Side-chain changes in a minibinder against an ABM domain-containing protein

The target was an ABM domain-containing protein.

Target sequence: MVIEITNYYALPGSADAVLAQRRHASDIRVQLGLPPGRIFRKLEGDGPDVRWECTFESRAELERDLVARGQSEEFAQARKDMHRLLERFERHIQEAVGHLP

Starting binder sequence: SNRERLRRALDRARDALARMRRGEIDLDATDDELLELVKVAGSLSLGVAMYFLAERLDDEYFRHRGDEEYLKDLYDRFAEEAEESVEAYLRSQ

The two are predicted to dock like this:
Amino acid sequence: MVIEITNYYALPGSADAVLAQRRHASDIRVQLGLPPGRIFRKLEGDGPDVRWECTFESRAELERDLVARGQSEEFAQARKDMHRLLERFERHIQEAVGHLP
Amino acid sequence: SNRERLRRALDRARDALARMRRGEIDLDATDDELLELVKVAGSLSLGVAMYFLAERLDDEYFRHRGDEEYLKDLYDRFAEEAEESVEAYLRSQ
Repeated sequence: MVIEITNYYALPGSADAVLAQRRHASDIRVQLGLPPGRIFRKLEGDGPDVRWECTFESRAELERDLVARGQSEEFAQARKDMHRLLERFERHIQEAVGHLP
Repeated sequence: SNRERLRRALDRARDALARMRRGEIDLDATDDELLELVKVAGSLSLGVAMYFLAERLDDEYFRHRGDEEYLKDLYDRFAEEAEESVEAYLRSQ
């Protein structure tokens, strides 16, 4: 099982706009037949203003997802719209290790 | 031919990274050319490599915003990586 994680750090005053834009990106994913993933908003502490996570049964499934989103003009525009709201952005690919629930 | 279309898309993407290095275009314009390369690739393995490259460019750009020396070196390295990926794919055909 593989997880993709994106962490969004908004420009000052833009956290709500980043959340709305990430929700829009997940709607596009559903239109493409892709899993929408999960979206989290920061309540307190250090860390991203918004976080998105999506799990895949295999690395091959993640790779097919990457190609599918890369061929979408609508997703590309959502990406550009997000870039205007961000101070910082991080992306991680991780795998589940062992017996975690 | 698909080989010719792929080489043209690669040339455009490398040119975009070079222009970005010179401050002539922005990240979004550069990403457009990388994502065009994803579309032309047509194969799962090359398309994945090119899309991952575009996502890494975004990540590095935002992590190192303001570090002009680091970013210029990054654009050179990514242009080389794009070429290496396309050439390796074409040799395997």

All structures and outcomes here were predicted by computation, and none was measured.

1. The mutation p.Lys39Asn replaced a lysine in binder helix 2 that lay against target Gln71 and formed a salt bridge with Glu73. Our model suggested that recognition of the target was essentially unaffected, so the starting design remained the template, the best binder so far. Asparagine only grazed target Gly70 and Gln71, but new packing by binder Val38 and Phe52 may have offset the lost bridge.

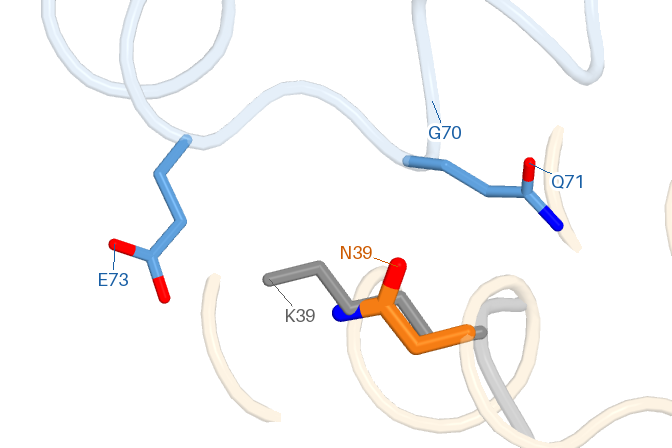
The p.Lys39Asn site, with the old side chain gray, the new one orange, and target Gly70, Gln71 and Glu73 blue. In every panel, a dashed line is a polar contact in that particular model; the description keeps to bonds found in a majority of the models.

2. In helix 3, p.Glu55Asp shortened an acid that rested on target Arg91 and paired with its charge. The mutant was predicted to associate more readily and became the template. Aspartate kept those contacts and added a salt bridge to target Arg79, though it also approached the like-charged Glu4. The shorter side chain probably fitted this basic patch better.

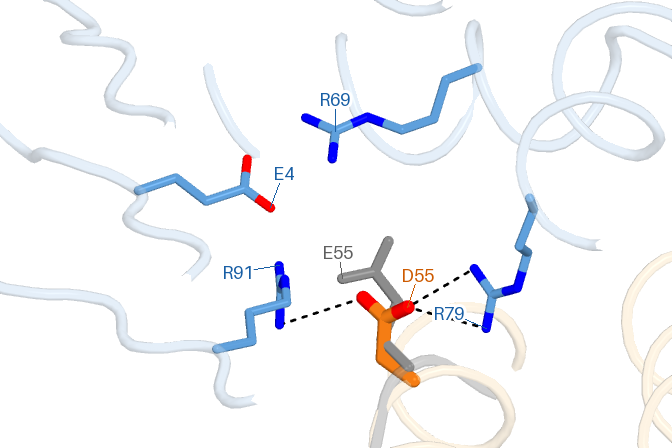
The p.Glu55Asp site with target Glu4, Arg69, Arg79 and Arg91.

3. With p.Lys39Gln, a neutral amide replaced the lysine contacting target Gln71 and Glu73. The computed result was a regression from the template. Glutamine merely brushed target Gly70 and Gln71, and binder Leu44 left target Arg64. Losing the salt bridge may have mattered here because the compensating packing seen with asparagine was not gained.

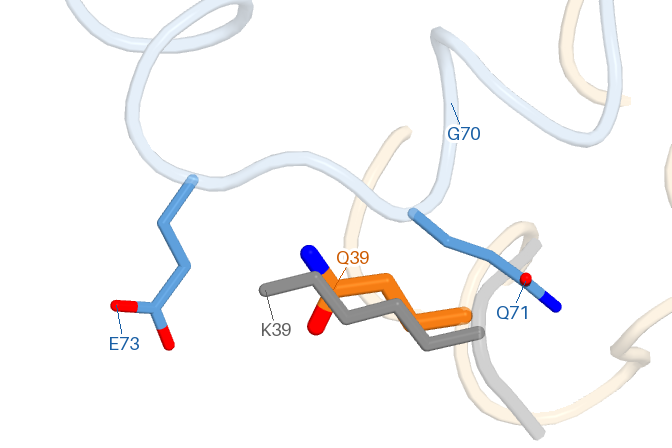
The p.Lys39Gln site with target Gly70, Gln71 and Glu73.

4. The mutation p.Lys39His put a ring in place of the same partner of target Gln71 and Glu73. The mutant likely ranked below the template as a binder. Histidine hardly reached Gln71, and binder Val38 lost its contact with target Gly70, again suggesting an uncompensated loss of the charge pair.

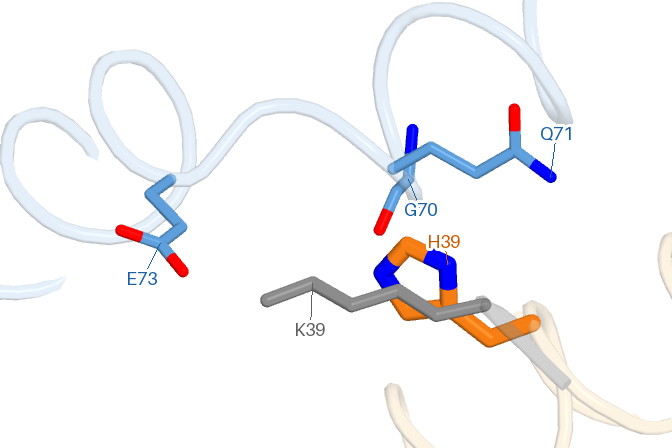
The p.Lys39His site with target Gly70, Gln71 and Glu73.

5. In helix 3, p.Asp59Val replaced an acid that only skimmed target Phe89, Glu90 and Arg91. Our model suggested enhanced recognition, and the mutation was carried forward. Valine packed against target Phe89 and Glu90, and binder Asp58 also reached Phe89. A small nonpolar group plausibly suited this strand better than a negative charge near Glu90.

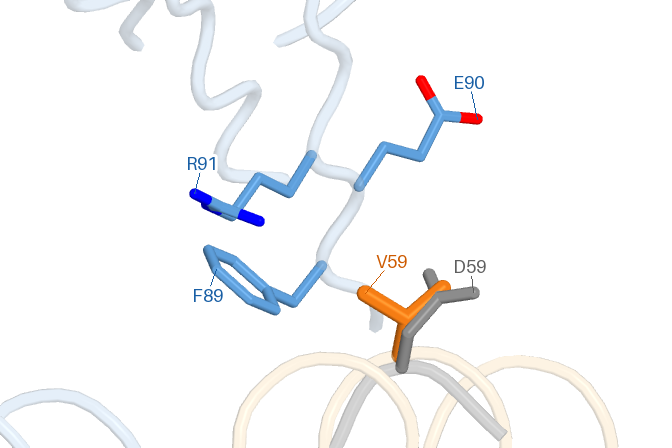
The p.Asp59Val site with target Phe89, Glu90 and Arg91.

6. The mutation p.Arg65Tyr changed a binder loop residue in faint contact with target Leu86 and Glu87. The mutant was expected to associate far less readily than the template. Tyrosine found no stable partner, and binder Asp28 lost its hydrogen bond to target His83. Arginine's charge may have helped near Glu87, although its sparse contacts hardly explained so large a drop.

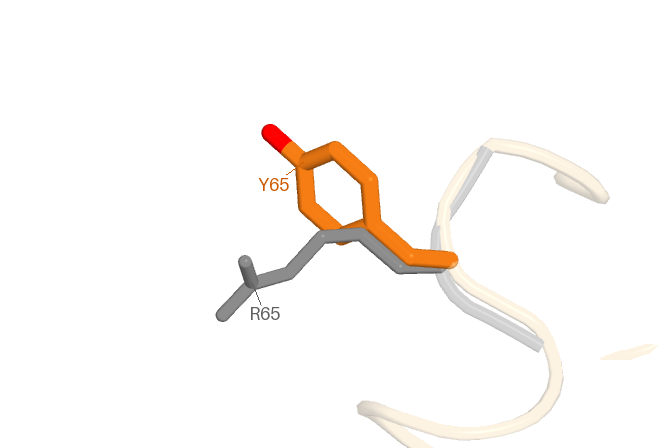
The p.Arg65Tyr site, with the old binder laid onto the new pose and no target residue close enough to draw.

7. In helix 2, p.Leu35Tyr replaced a leucine that scarcely met target Gly70, Ala76 and Arg79. The prediction was a large improvement, and this mutant became the template. Tyrosine packed against Gly70 and Arg79 and hydrogen-bonded to the latter, while binder Asp31 and Tyr51 gave up their polar links to that arginine. Binder Arg65 also regained a hydrogen bond to the backbone of target Leu86. The ring probably filled space that leucine left open while supplying a polar partner for Arg79.

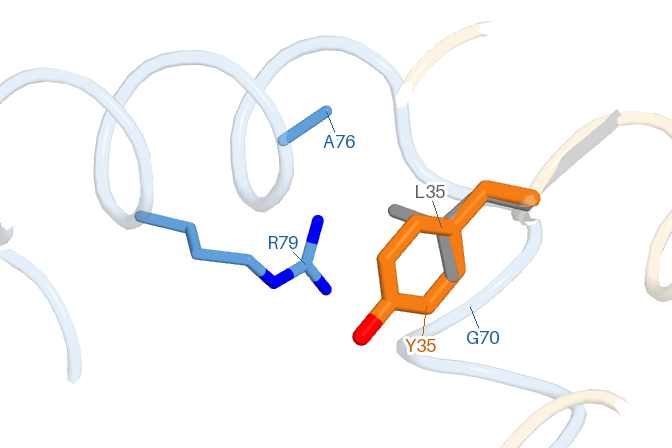
The p.Leu35Tyr site with target Gly70, Ala76 and Arg79.

8. The mutation p.Arg65Leu removed the loop arginine, now hydrogen-bonded to the backbone of target Leu86 and Glu87. The mutant likely ranked far below the template. Leucine only grazed Glu87, and binder Tyr35 and Val38 lost packing. Like tyrosine, it presumably could not replace a long, flexible, positively charged hydrogen-bond donor.

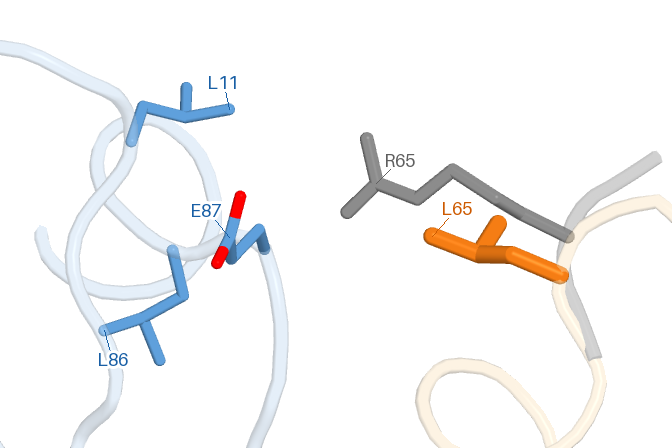
The p.Arg65Leu site with target Leu11, Leu86 and Glu87.

9. In helix 2, p.Val38Phe enlarged a side chain resting on target Val67 and Gly70. Our model suggested that this greatly hindered recognition. Phenylalanine kept those contacts and reached target Gln71, but binder Tyr35 lost target Gly70, and binder Leu44 lost target Arg64 and Val67. The ring may have wedged its neighbours away from the target helix.

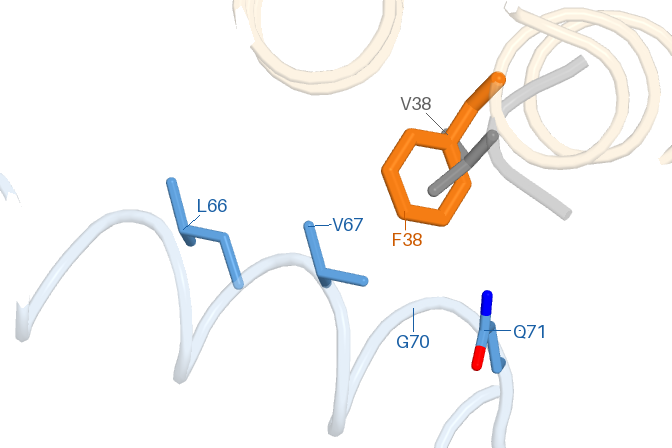
The p.Val38Phe site with target Leu66, Val67, Gly70 and Gln71.

10. In helix 3, p.Leu44Glu put an acid where leucine lay against target Glu63, Arg64 and Val67. The mutant was predicted to associate less readily than the template. Glutamate held no lasting contact, and binder Tyr35 and Val38 lost packing. Its charge was probably a poor match for nonpolar Val67 and acidic Glu63.

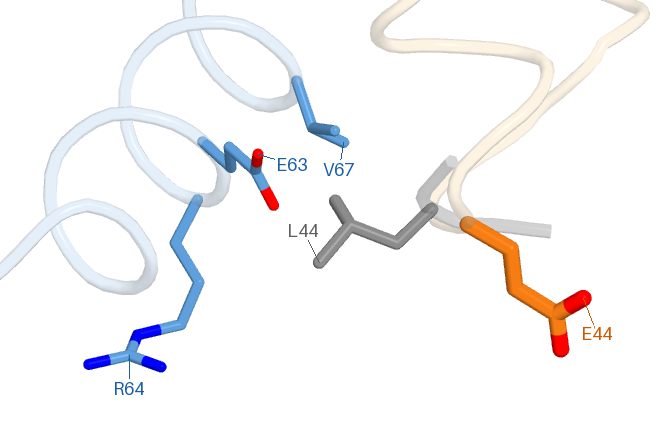
The p.Leu44Glu site with target Glu63, Arg64 and Val67.

11. The mutation p.Asp55Glu restored the longer acid where aspartate packed and formed a salt bridge with target Arg91. This was a computed regression from the template. Glutamate kept both interactions but sat near target Glu4, and binder Tyr35 and Val38 lost packing. Because aspartate had also approached Glu4 earlier, side-chain length seemed a likelier cause than repulsion alone.

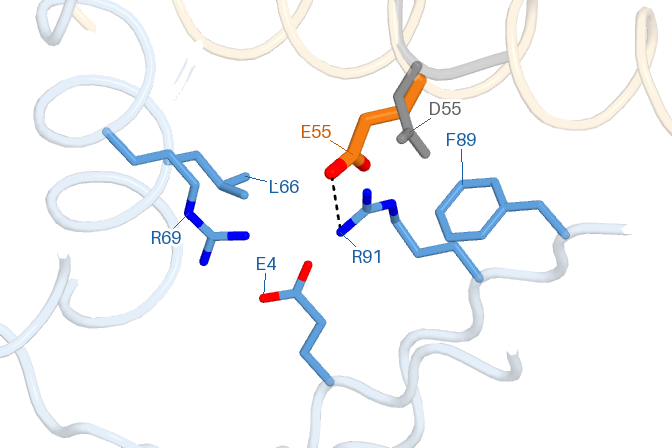
The p.Asp55Glu site with target Glu4, Leu66, Arg69, Phe89 and Arg91.

12. In helix 2, p.Asp31Gln neutralized an acid that lightly touched target Arg79 and His83. The mutant likely ranked far below the template as a binder. Glutamine hydrogen-bonded to Arg79 and other contacts formed with His83, but binder Val38, Leu44 and Arg65 lost interactions. A negative charge may have been useful near this basic surface even without a direct salt bridge.

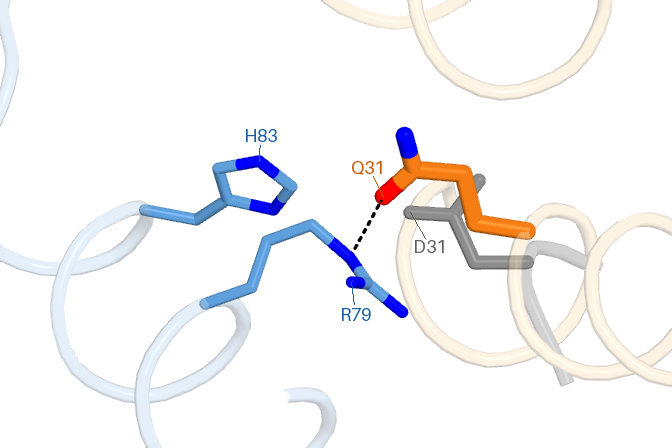
The p.Asp31Gln site with target Arg79 and His83.

13. Also in helix 2, p.Asp28Phe replaced an acid that leaned on target Lys80 and formed a salt bridge with Arg84. Our model suggested much poorer recognition. Phenylalanine lay against target His83 and Arg84, while binder Asp58 and Phe62 came away from target Phe89. Aromatic packing apparently could not substitute for charge pairing here.

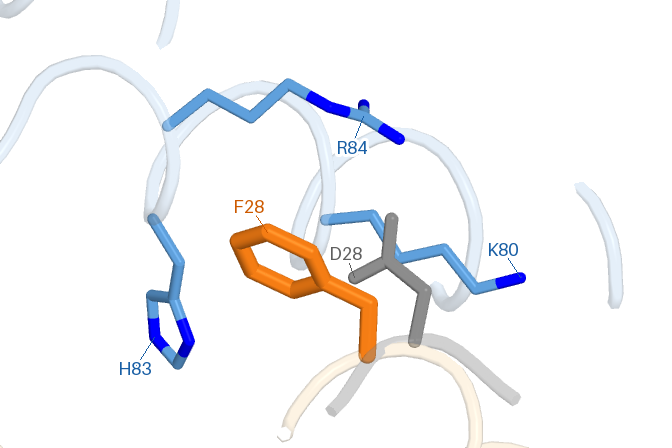
The p.Asp28Phe site with target Lys80, His83 and Arg84.

14. In helix 3, p.Val48Trp replaced a valine that sat against target Glu63. The mutant was expected to associate far less readily than the template. Its position on the target could not be modelled reliably, so no new contacts could be assigned. Tryptophan may simply have been too large for the space.

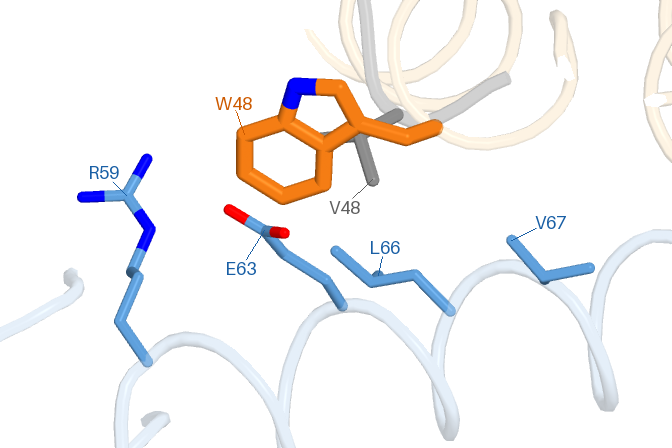
The p.Val48Trp site with target Arg59, Glu63, Leu66 and Val67.

15. The mutation p.Tyr51Met exchanged a helix 3 ring that covered target Leu66, Arg69 and Gly70. The prediction was a large regression from the template. Methionine touched the same residues, while contacts elsewhere were both gained and lost, leaving no clear explanation. A flexible chain perhaps supported the interface less well than a broad, rigid ring.

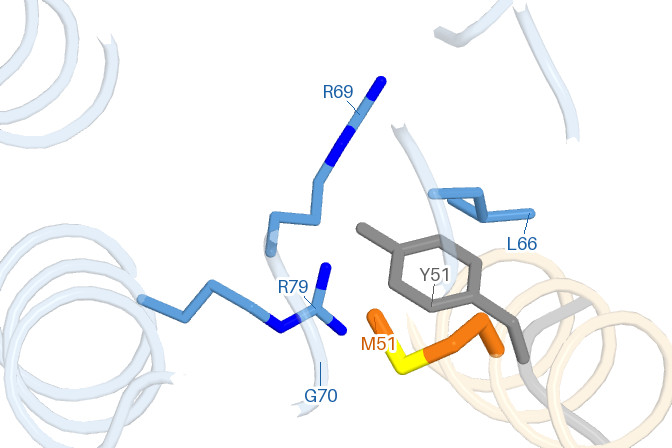
The p.Tyr51Met site with target Leu66, Arg69, Gly70 and Arg79.

16. In helix 2, p.Asp32Ile replaced the salt-bridge partner of target Lys80. The mutant likely ranked far below the template. Isoleucine made no persistent contact, and binder Val38, Asp58 and Phe62 lost some packing. The lysine probably needed an opposite charge, which a hydrocarbon could not provide.

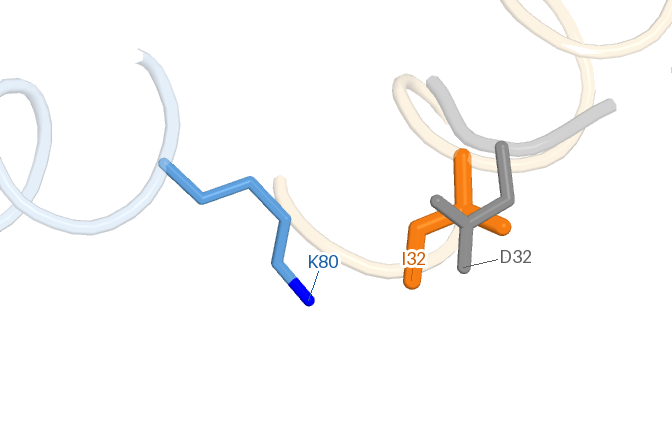
The p.Asp32Ile site with target Lys80.

17. In helix 3, p.Phe62Lys replaced a ring nestled among target His83, Glu87, Arg88 and Phe89. Our model suggested that recognition was strongly hindered. Lysine hydrogen-bonded to the His83 backbone and lay along target Leu86, Glu87 and Arg88, but neither it nor binder Asp58 packed against Phe89. The site seemed to prefer an aromatic face to a charged chain.

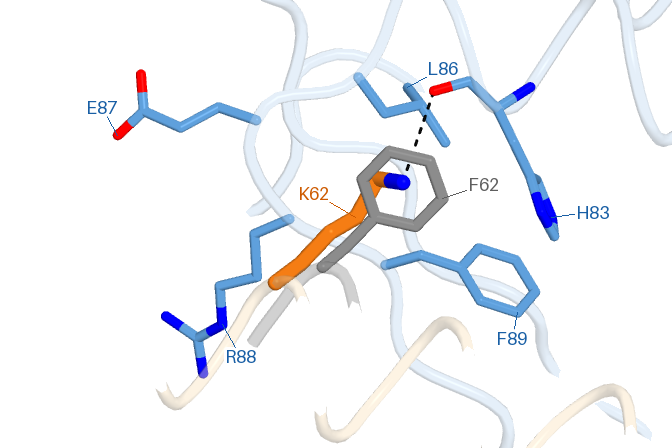
The p.Phe62Lys site with target His83, Leu86, Glu87, Arg88 and Phe89.

18. The mutation p.Gly47Met added a side chain in helix 3 where glycine just reached target Val67. The mutant was predicted to associate far less readily than the template. Methionine packed against Val67, but binder Val38 lost target Val67 and Gly70, and binder Tyr35 lost its hydrogen bond to target Arg79. The added bulk probably prevented the helices from approaching closely.

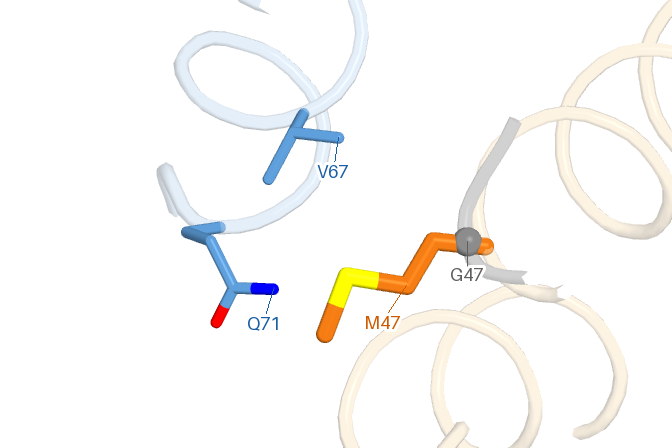
The p.Gly47Met site with target Val67 and Gln71.

The best design overall was mutant 7, carrying p.Leu35Tyr/p.Glu55Asp/p.Asp59Val. It was predicted to bind far better than the starting design, with a confidently modelled interface.

Final binder sequence: SNRERLRRALDRARDALARMRRGEIDLDATDDELYELVKVAGSLSLGVAMYFLADRLDVEYFRHRGDEEYLKDLYDRFAEEAEESVEAYLRSQ

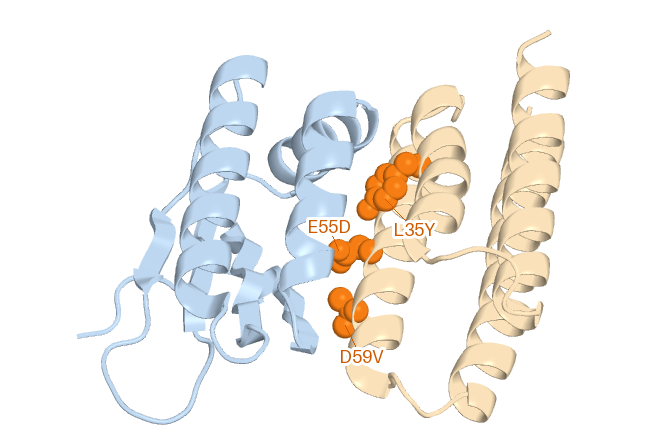
The whole final complex, with the target pale blue, the binder pale orange and the p.Leu35Tyr/p.Glu55Asp/p.Asp59Val side chains as orange spheres.

Taken together, the predictions favored aspartates at binder positions 28, 31 and 32, facing the target's basic Arg79, Lys80 and Arg84, and aspartate over glutamate at binder position 55, beside target Arg91. They favored keeping binder Arg65 for the backbone of target Leu86 and Glu87 and, less strictly, binder Lys39 for target Glu73.

For packing, they favored the binder's aromatic Tyr35, Tyr51 and Phe62, with nonpolar Leu44 against the target helix and Val59 against the target strand. Binder Val38, Gly47 and Val48 were best left small. The changes to avoid were added bulk at those small positions, charge at binder positions 44 and 62, and removal of the helix 2 aspartates, even when the replacement made new contacts of its own.